The binder in this report was modelled against one face of the calcineurin-like phosphoesterase domain-containing protein from a Latescibacteria bacterium; the sequence used may be a single domain of it. The face centered on two target strands, M1–T4 and G32–G39. Beside them lay a largely nonpolar loop, A24–G28, and a helix contributing V56, S60 and R63. The charged residues E35 and D52 gave the surface two acidic points.

Target sequence: MILTGHYHRNRISLYHDCLILDTACLIGYPMGFREIWIGDNGTFRTRFHTLDLPDVIKTSYARSTPEENAGWAGKPEDRDAEMRLPRWRE

The starting design was an 88-residue minibinder. Its second strand paired through the backbone with the target's first strand, and its third strand paired with the target's R34–I38. Binder F23 sat over target L3 and T4, while binder F74 and L78, on the third helix, covered target F33. Binder R20 and R75 both formed salt bridges with target E35, and binder R86 formed one with target D52.

Starting design: QLRFLDDDTVVVPPTRGPQRISFLSLSAASSDASAADFAAALLGNPDLARELEDIGRDFQRDARRNGVPDVDAFRQRLDALQRKYRRQ

A model of the two together, with the target as the first chain:
């Protein structure tokens, strides 16, 4: 599993059986961070938490187009997910 | 436990025990300006932007240095910042 902030967006993808979690910015829209849980048998859960600063987030949102902001925030399934990791078998 | 490939990319290896990880991407700041100056323009509040950058940089630095992030310290500082600025 790889965690990266390089692309400044929320995305969950699979590349060569490696789960890749792109995480959106803390200091810029959508202003948050990602939490990840991995259980004993390869259960996986992630959640993207936005800061409780609604007026500041609104200001950051206004700096870009709605399309760009949607790209950074990601779809609901790119922010929050739950699955069994396919390589967690042993 | 965590293996850093660069400043903003981490490999999480398979493990037998449960893991709880927090991860952040610091900012969308350009390479030619300090993150604080860019965030101040982006957020419209330079004091908030500076304090938030400090929290994020300290978290990343501690995670990189120790191999295990201090999530409790990060959450405590973040909660205090949110209380301070929630109603600007």
């Amino acid at each position: 599993m790889i965690l990266t902030g390089h692309y400044h967006r929320n995305r969950i993808s699979l590349y060569h059986d490696c789960l890749i979690l792109d995480t959106a910015c803390l200091i810029g829209y959508p202003m948050g961070f990602r939490e990840i849980w991995i259980g004993d048998n390869g259960t996986f859960r992630t959640r993207f938490h936005t800061l409780d600063l609604p007026d500041v987030i609104k200001t950051s949102y206004a700096r870009s187009t709605p399309e760009e902001n949607a790209g950074w925030a990601g779809k609901p399934e790119d922010r929050d997910a739950e699955m069994r990791l396919p390589r967690w078998r042993e | 436990q965590l293996r850093f490939l660069d400043d903003d990319t981490v490999v999480v290896p398979p493990t037998r025990g449960p893991q709880r990880i927090s991860f952040l991407s610091l900012s969308a700041a350009s390479s030619d300006a300090s993150a604080a100056d860019f965030a101040a323009a982006l957020l419209g509040n330079p004091d908030l932007a500076r304090e938030l950058e400090d929290i994020g940089r300290d978290f990343q630095r501690d995670a990189r240095r120790n191999g295990v992030p201090d999530v409790d310290a990060f959450r405590q500082r973040l909660d205090a910042l949110q209380r301070k600025y929630r109603r600007q």

All structures and outcomes reported here were computed from modelled interfaces; none was measured in the laboratory. Each trial was compared with the reference, meaning the best design up to that point.

### Trial 1: F74Y

Bottom line on F74Y: predicted poorer binding, by a plain margin, so the starting design remained the reference. Position 74 lies on the binder's third helix, where the phenylalanine had packed against target F33. The tyrosine kept no steady contact with the target. Binder L24 picked up packing on F33, but binder L78 no longer packed on target L51, and S25 no longer packed on target G5. Tyrosine's added hydroxyl was probably a poor fit for this nonpolar contact.

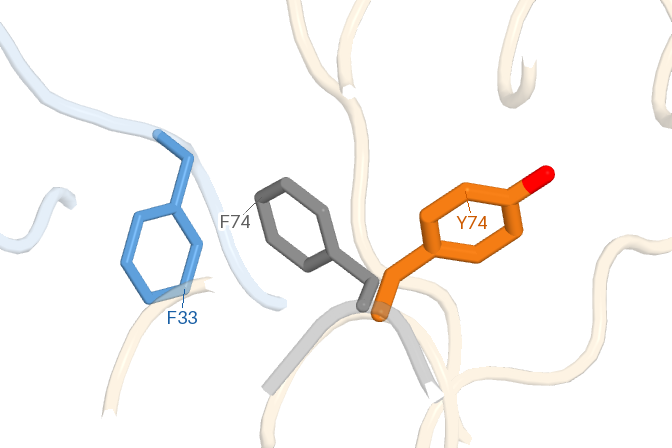
Close-up of F74Y, with the old side chain in gray, the new one in orange and target F33 in blue. Each close-up shows one of several predicted models, with close polar atoms joined by dashes; the text goes by what most predictions agree on, which may be fewer bonds.

### Trial 2: Q82M

Binding verdict, Q82M in the binder: predicted to hold steady, and the reference was kept. Q82, near the end of the third helix, had used its side chain to hydrogen-bond to the backbone of target D52, and it had also packed on D52 and L53. Methionine gave up the hydrogen bond but kept that packing and added contact with target L51. Elsewhere, binder E53 no longer packed on target I27. The likely reading is an even trade, with a polar contact exchanged for a nonpolar one.

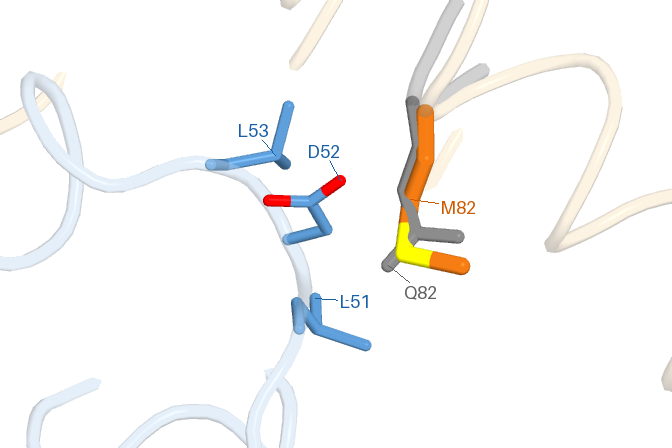
Close-up of Q82M beside target L51, D52 and L53.

### Trial 3: L24F

L24F in the binder was likely a better binder than the reference, by a plain margin in the predictions, and it became the new reference. Position 24 is in the loop that follows the binder's third strand. The leucine had packed on target L26 alone; the phenylalanine packed on both L26 and F33. Neighboring binder S25 gained a backbone hydrogen bond with target A24 and packing on C25, and binder S27 reached target H8. Some contacts were given up, including the hydrogen bond from binder D8 to the backbone of target H6. The larger aromatic ring probably suited a nonpolar patch that already contained an aromatic residue.

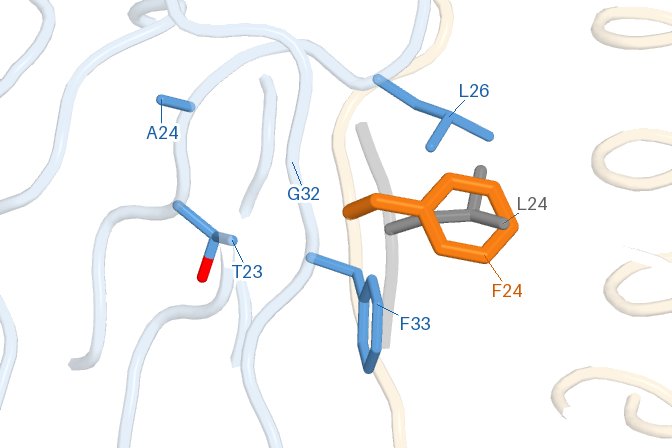
Close-up of L24F beside target T23, A24, L26, G32 and F33.

### Trial 4: A28M/A35R

With A28M/A35R introduced together, the prediction was tighter binding, again by a plain margin, and the pair was carried into the reference. A28, in a binder loop, had made no steady contact. Its methionine replacement packed on target H8, C25 and W72. A35, on the first helix, had only grazed target I27, and the arginine there made no steady contact at all. Binder E53 regained its packing on target I27, and binder L42 packed on target G28. Methionine's longer nonpolar side chain plausibly helped by reaching a surface that alanine could not, but the two mutations were never tested apart.

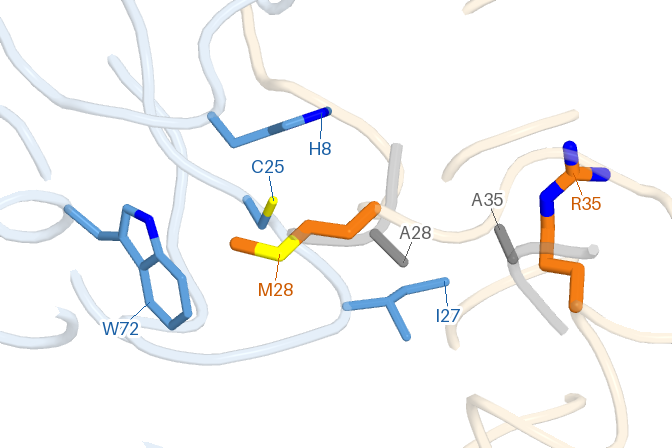
Close-up of A28M/A35R beside target H8, C25, I27 and W72.

### Trial 5: V71Y

Bottom line on V71Y: predicted binding was much poorer, and the reference did not change. V71 sits on the third helix, where it had made only slight contact with target E35. Tyrosine made no steady contact in its place. The one recorded gain was packing between binder I21 and target I36. So little contact was lost that the contacts do not account for the size of the drop. The bulkier side chain may have been hard to accommodate here.

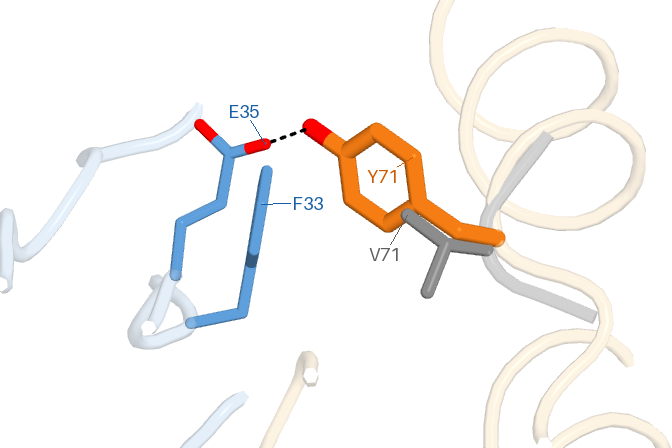
Close-up of V71Y beside target F33 and E35.

### Trial 6: T15S

Binding verdict, T15S in the binder: steady, according to the prediction, with the reference retained. Position 15 lies in the loop between the binder's second and third strands. In the reference, T15 made only marginal contact with target W88, and serine did the same. Binder I21 gained packing on target I36, with no visible benefit to the outcome. Serine keeps threonine's hydroxyl and loses only a methyl group, so a small change at a lightly used position would be expected to matter little.

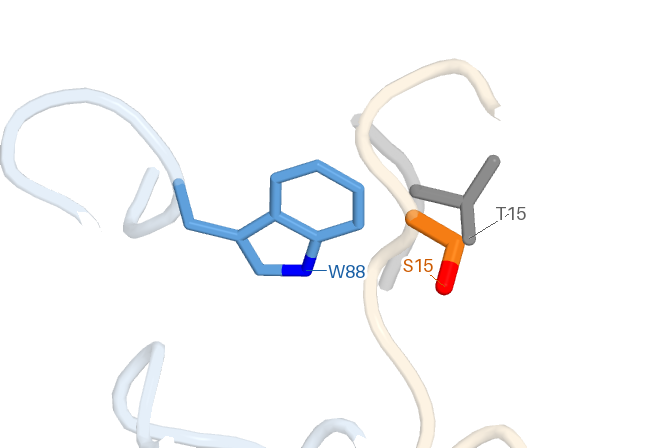
Close-up of T15S beside target W88.

### Trial 7: L26F/F74L

L26F/F74L in the binder was likely a much poorer binder than the reference, which therefore stayed in place. Binder L26, in the loop after the third strand, had both packed on target I27 and paired with it through a backbone hydrogen bond. Phenylalanine kept the packing but not the hydrogen bond. At position 74, leucine only skimmed target F33, where phenylalanine had packed firmly. Binder M28 also lost its packing on target W72, and L42 lost its packing on S60. Both sites were weakened, so the blame could not be divided between the two mutations.

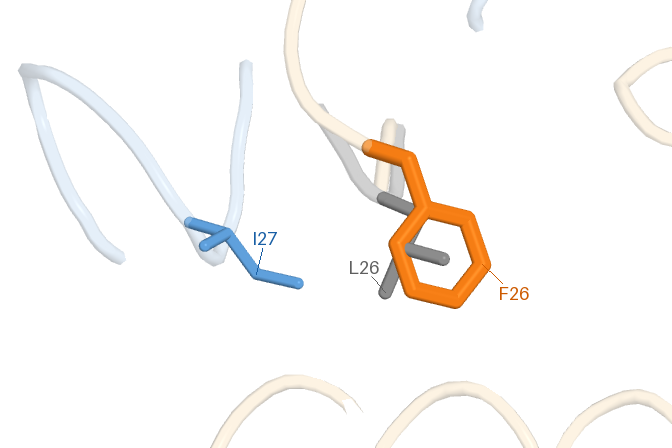
Close-up of L26F beside target I27.

### Trial 8: T9S/F24I

With T9S/F24I introduced, looser binding was predicted, by a plain margin, and the reference was unchanged. On the binder's second strand, S9 kept both the hydrogen bond to target T4 and the packing on it. In the loop, I24 barely met target L26 and F33, both of which F24 had packed against. Binder S25 also lost its backbone hydrogen bond with target A24 and its packing on C25. The loss of the aromatic ring at position 24 is the more visible change, but the pairing leaves the share of T9S unknown.

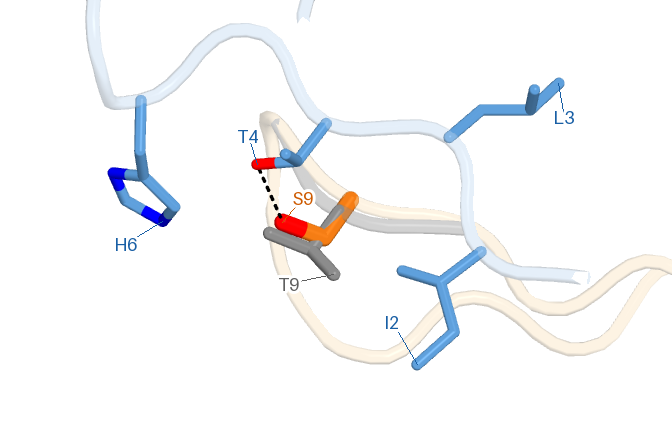
Close-up of T9S beside target I2, L3, T4 and H6.

### Trial 9: L26A/V71Y

Bottom line on L26A/V71Y: much poorer binding was predicted, and the reference was kept. A26 lost both the packing and the backbone hydrogen bond that binder L26 had made with target I27. Y71 this time formed a hydrogen bond with target E35 and packed on it. Binder M28 moved its packing to target I27 and left H8 and W72. The new polar contact with E35 evidently did not make up for the rest. V71Y had already been predicted to do great harm alone, so this trial did not show how much L26A added.

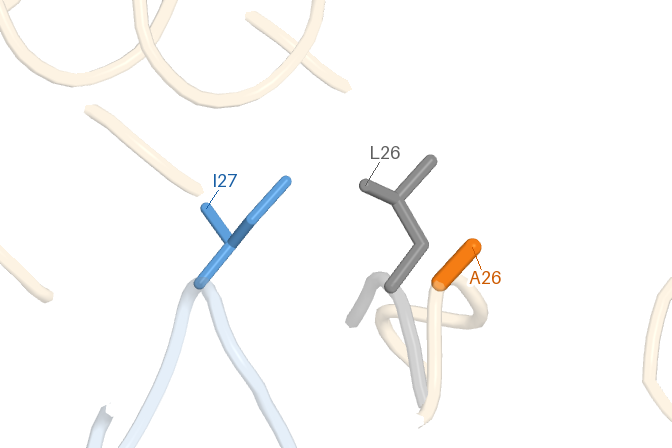
Close-up of L26A beside target I27.

### Trial 10: E53R/V71Y

Binding verdict, E53R/V71Y in the binder: predicted to be far worse, leaving the reference as it was. E53, on the second helix, had packed on target I27, whereas R53 scarcely reached it. Y71 made only slight contact with target E35, much as V71 had. Binder L26 lost both its packing on target I27 and its backbone hydrogen bond there, and M28 shifted from target H8 to I27. V71Y alone had given a similarly large predicted loss, so no separate cost could be assigned to E53R.

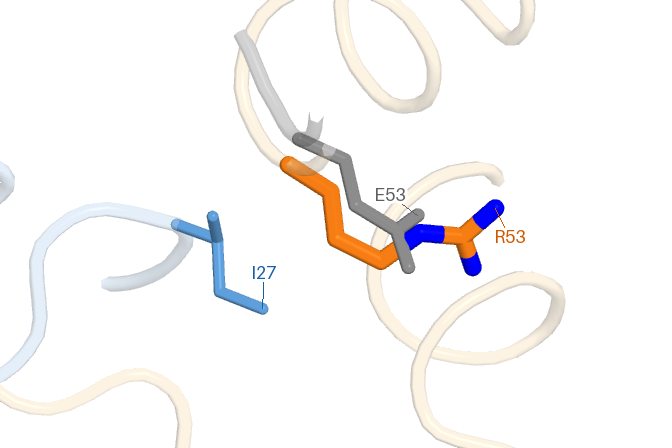
Close-up of E53R beside target I27.

### Trial 11: L26A

L26A in the binder, now tested alone, was likely a poorer binder than the reference, by a plain margin, and was not adopted. The alanine made no steady contact with the target, so the packing on I27 and the backbone hydrogen bond with it were both gone. Binder L42, on the first helix, also stopped packing on target G28 and S60. Alanine was probably too small to fill the space leucine had occupied against I27.

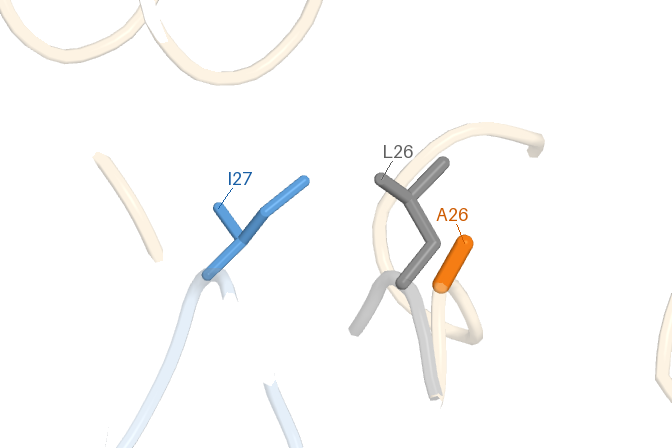
Close-up of L26A beside target I27.

### Trial 12: L26V

With L26V introduced, much looser binding was predicted, and the reference stood. The binder settled into a shifted pose. V26 packed on target L26 instead of I27, and the backbone hydrogen bond with I27 was lost. The third strand paired differently: binder I21 now bonded with target I38, and F23 with I36. The salt bridge between binder R20 and target E35 disappeared, as did the packing of P14 on W88. The shorter valine may have held the loop less well, although the contacts do not show why the whole pose moved.

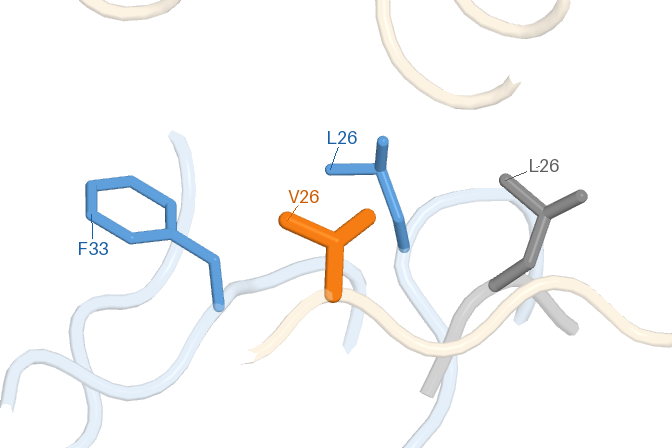
Close-up of L26V beside target L26 and F33, with the old binder laid onto the new pose.

### Trial 13: P18K

Bottom line on P18K: binding was predicted to be unaffected, and the reference was retained. P18 lies in the loop just before the binder's third strand, where it had lightly touched target I38, G39 and D40. Lysine packed on G39 and D40, and its backbone formed a hydrogen bond to D40. Binder Q19 also packed on target I38. Lysine's positive charge would be expected to suit the acidic D40, but no salt bridge appeared, and the contacts do not explain why the additions brought no gain.

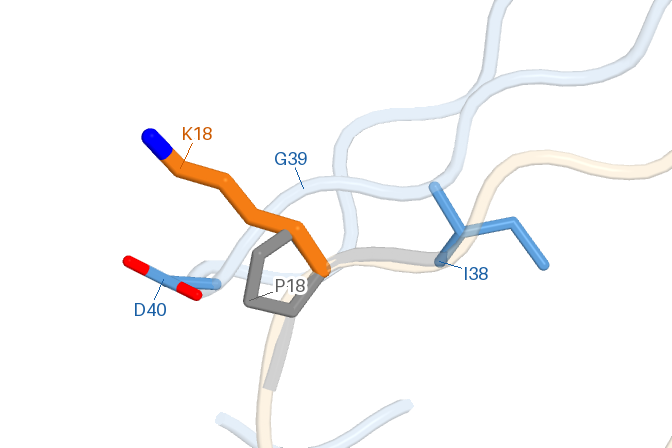
Close-up of P18K beside target I38, G39 and D40.

### Trial 14: F74R

Binding verdict, F74R in the binder: predicted to be much worse, so the reference was unchanged. Arginine made no steady contact with the target, and the packing of F74 on target F33 was lost. Binder S25 lost its packing on target G5 and C25, along with its backbone hydrogen bond with A24. Packing gained by binder I21 on target I36, and by L48 on L53, did not offset this. A charged side chain was probably a poor substitute for an aromatic one facing F33.

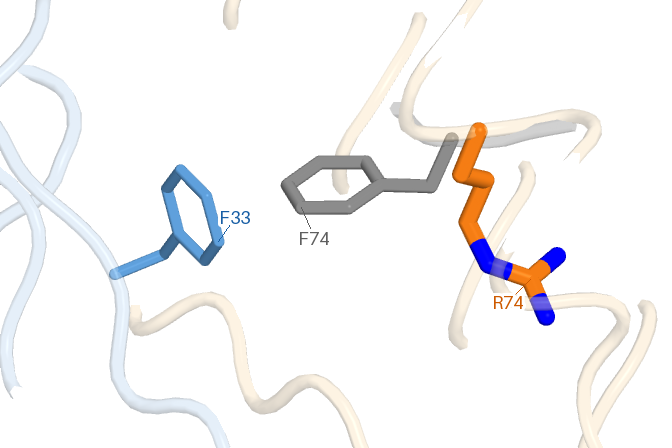
Close-up of F74R beside target F33.

### Trial 15: F24Y

F24Y in the binder was likely a poorer binder than the reference, by a plain margin, and was not carried forward. Y24 still packed on target L26 and F33, just as F24 had. Binder S27 gained a backbone hydrogen bond to target H8, but the salt bridge between binder R20 and target E35 was lost. The added hydroxyl may have been unwelcome in a nonpolar setting, although the direct contacts at position 24 do not show it.

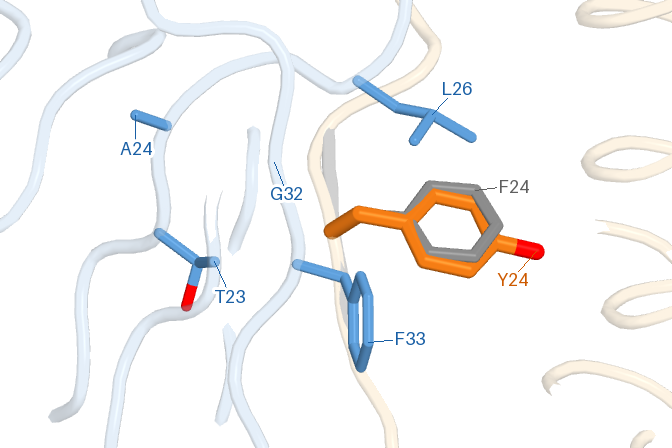
Close-up of F24Y beside target T23, A24, L26, G32 and F33.

### Trial 16: E51D/V71Y

With E51D/V71Y introduced, looser binding was predicted, by a plain margin, and the reference remained. Position 51, on the second helix, made no steady contact with the target as either glutamate or aspartate. Y71 hydrogen-bonded to target E35 and packed on it, and binder D8 regained its hydrogen bond to the backbone of target H6. The contacts therefore improved on paper while the prediction fell, and they do not explain the result. Any strain from tyrosine's bulk would not be visible in them.

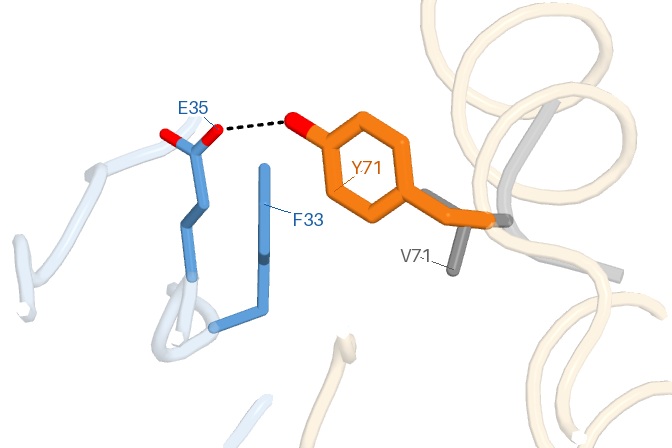
Close-up of V71Y, from the E51D/V71Y trial, beside target F33 and E35.

### Trial 17: P18R

Bottom line on P18R: predicted binding was unaffected, and the reference was not replaced. Arginine packed on target G39, and its backbone formed a hydrogen bond to D40. Binder Q19 again packed on target I38. As with lysine, the positive charge formed no salt bridge with D40, which may be why the longer side chain brought no advantage.

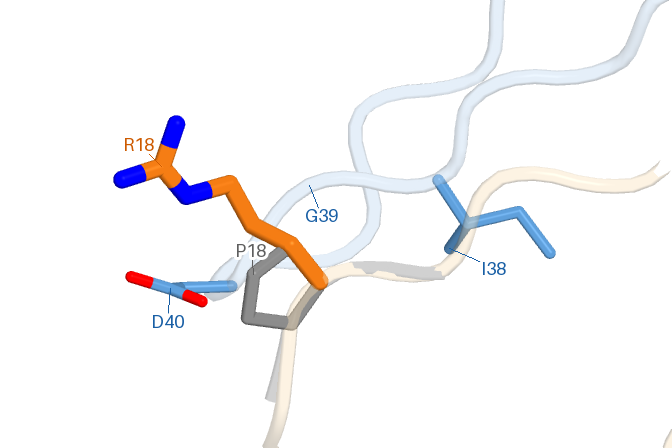
Close-up of P18R beside target I38, G39 and D40.

### Final design

The best design overall was the reference set in Trial 4, which carried L24F, A28M and A35R. It was predicted to bind far better than the starting design.

Final design: QLRFLDDDTVVVPPTRGPQRISFFSLSMASSDASRADFAAALLGNPDLARELEDIGRDFQRDARRNGVPDVDAFRQRLDALQRKYRRQ

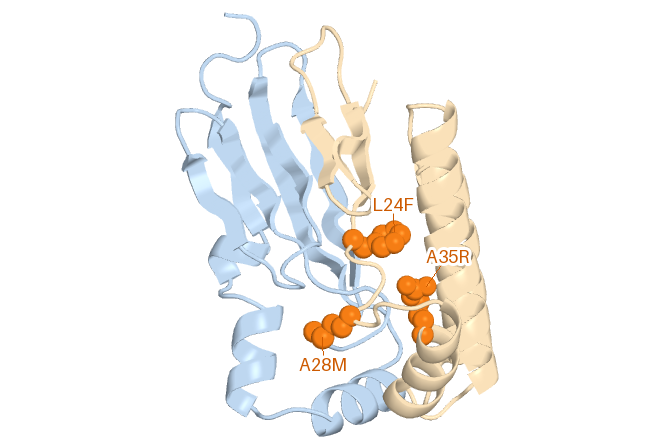
The whole final complex, with the target in pale blue, the binder in pale orange and the side chains that differ from the start as orange spheres.

### What this target favors in a binder

The predictions favor a nonpolar, partly aromatic binder surface over target F33, L26 and I27. At position 24, phenylalanine was preferred to leucine and tyrosine; isoleucine also fell short, though only alongside T9S. At position 74, phenylalanine was preferred to tyrosine and arginine, and leucine did poorly in a pair. At position 26, leucine was favored: alanine and valine each lowered the prediction alone, and phenylalanine did so in a pair.

A long nonpolar side chain at position 28, able to reach target H8, C25 and W72, is a promising feature, but its benefit was not separated from that of A35R. Tyrosine at position 71 is best avoided, since every design carrying it was predicted to be worse, even when it contacted E35. Positions 15, 18 and 82 tolerated the changes tried and offered little leverage.

The backbone pairing of the binder's second and third strands, and the salt bridges from R20 and R75 to target E35 and from R86 to D52, recur in the final model. They are sensible features to keep, although no trial mutated those arginines directly.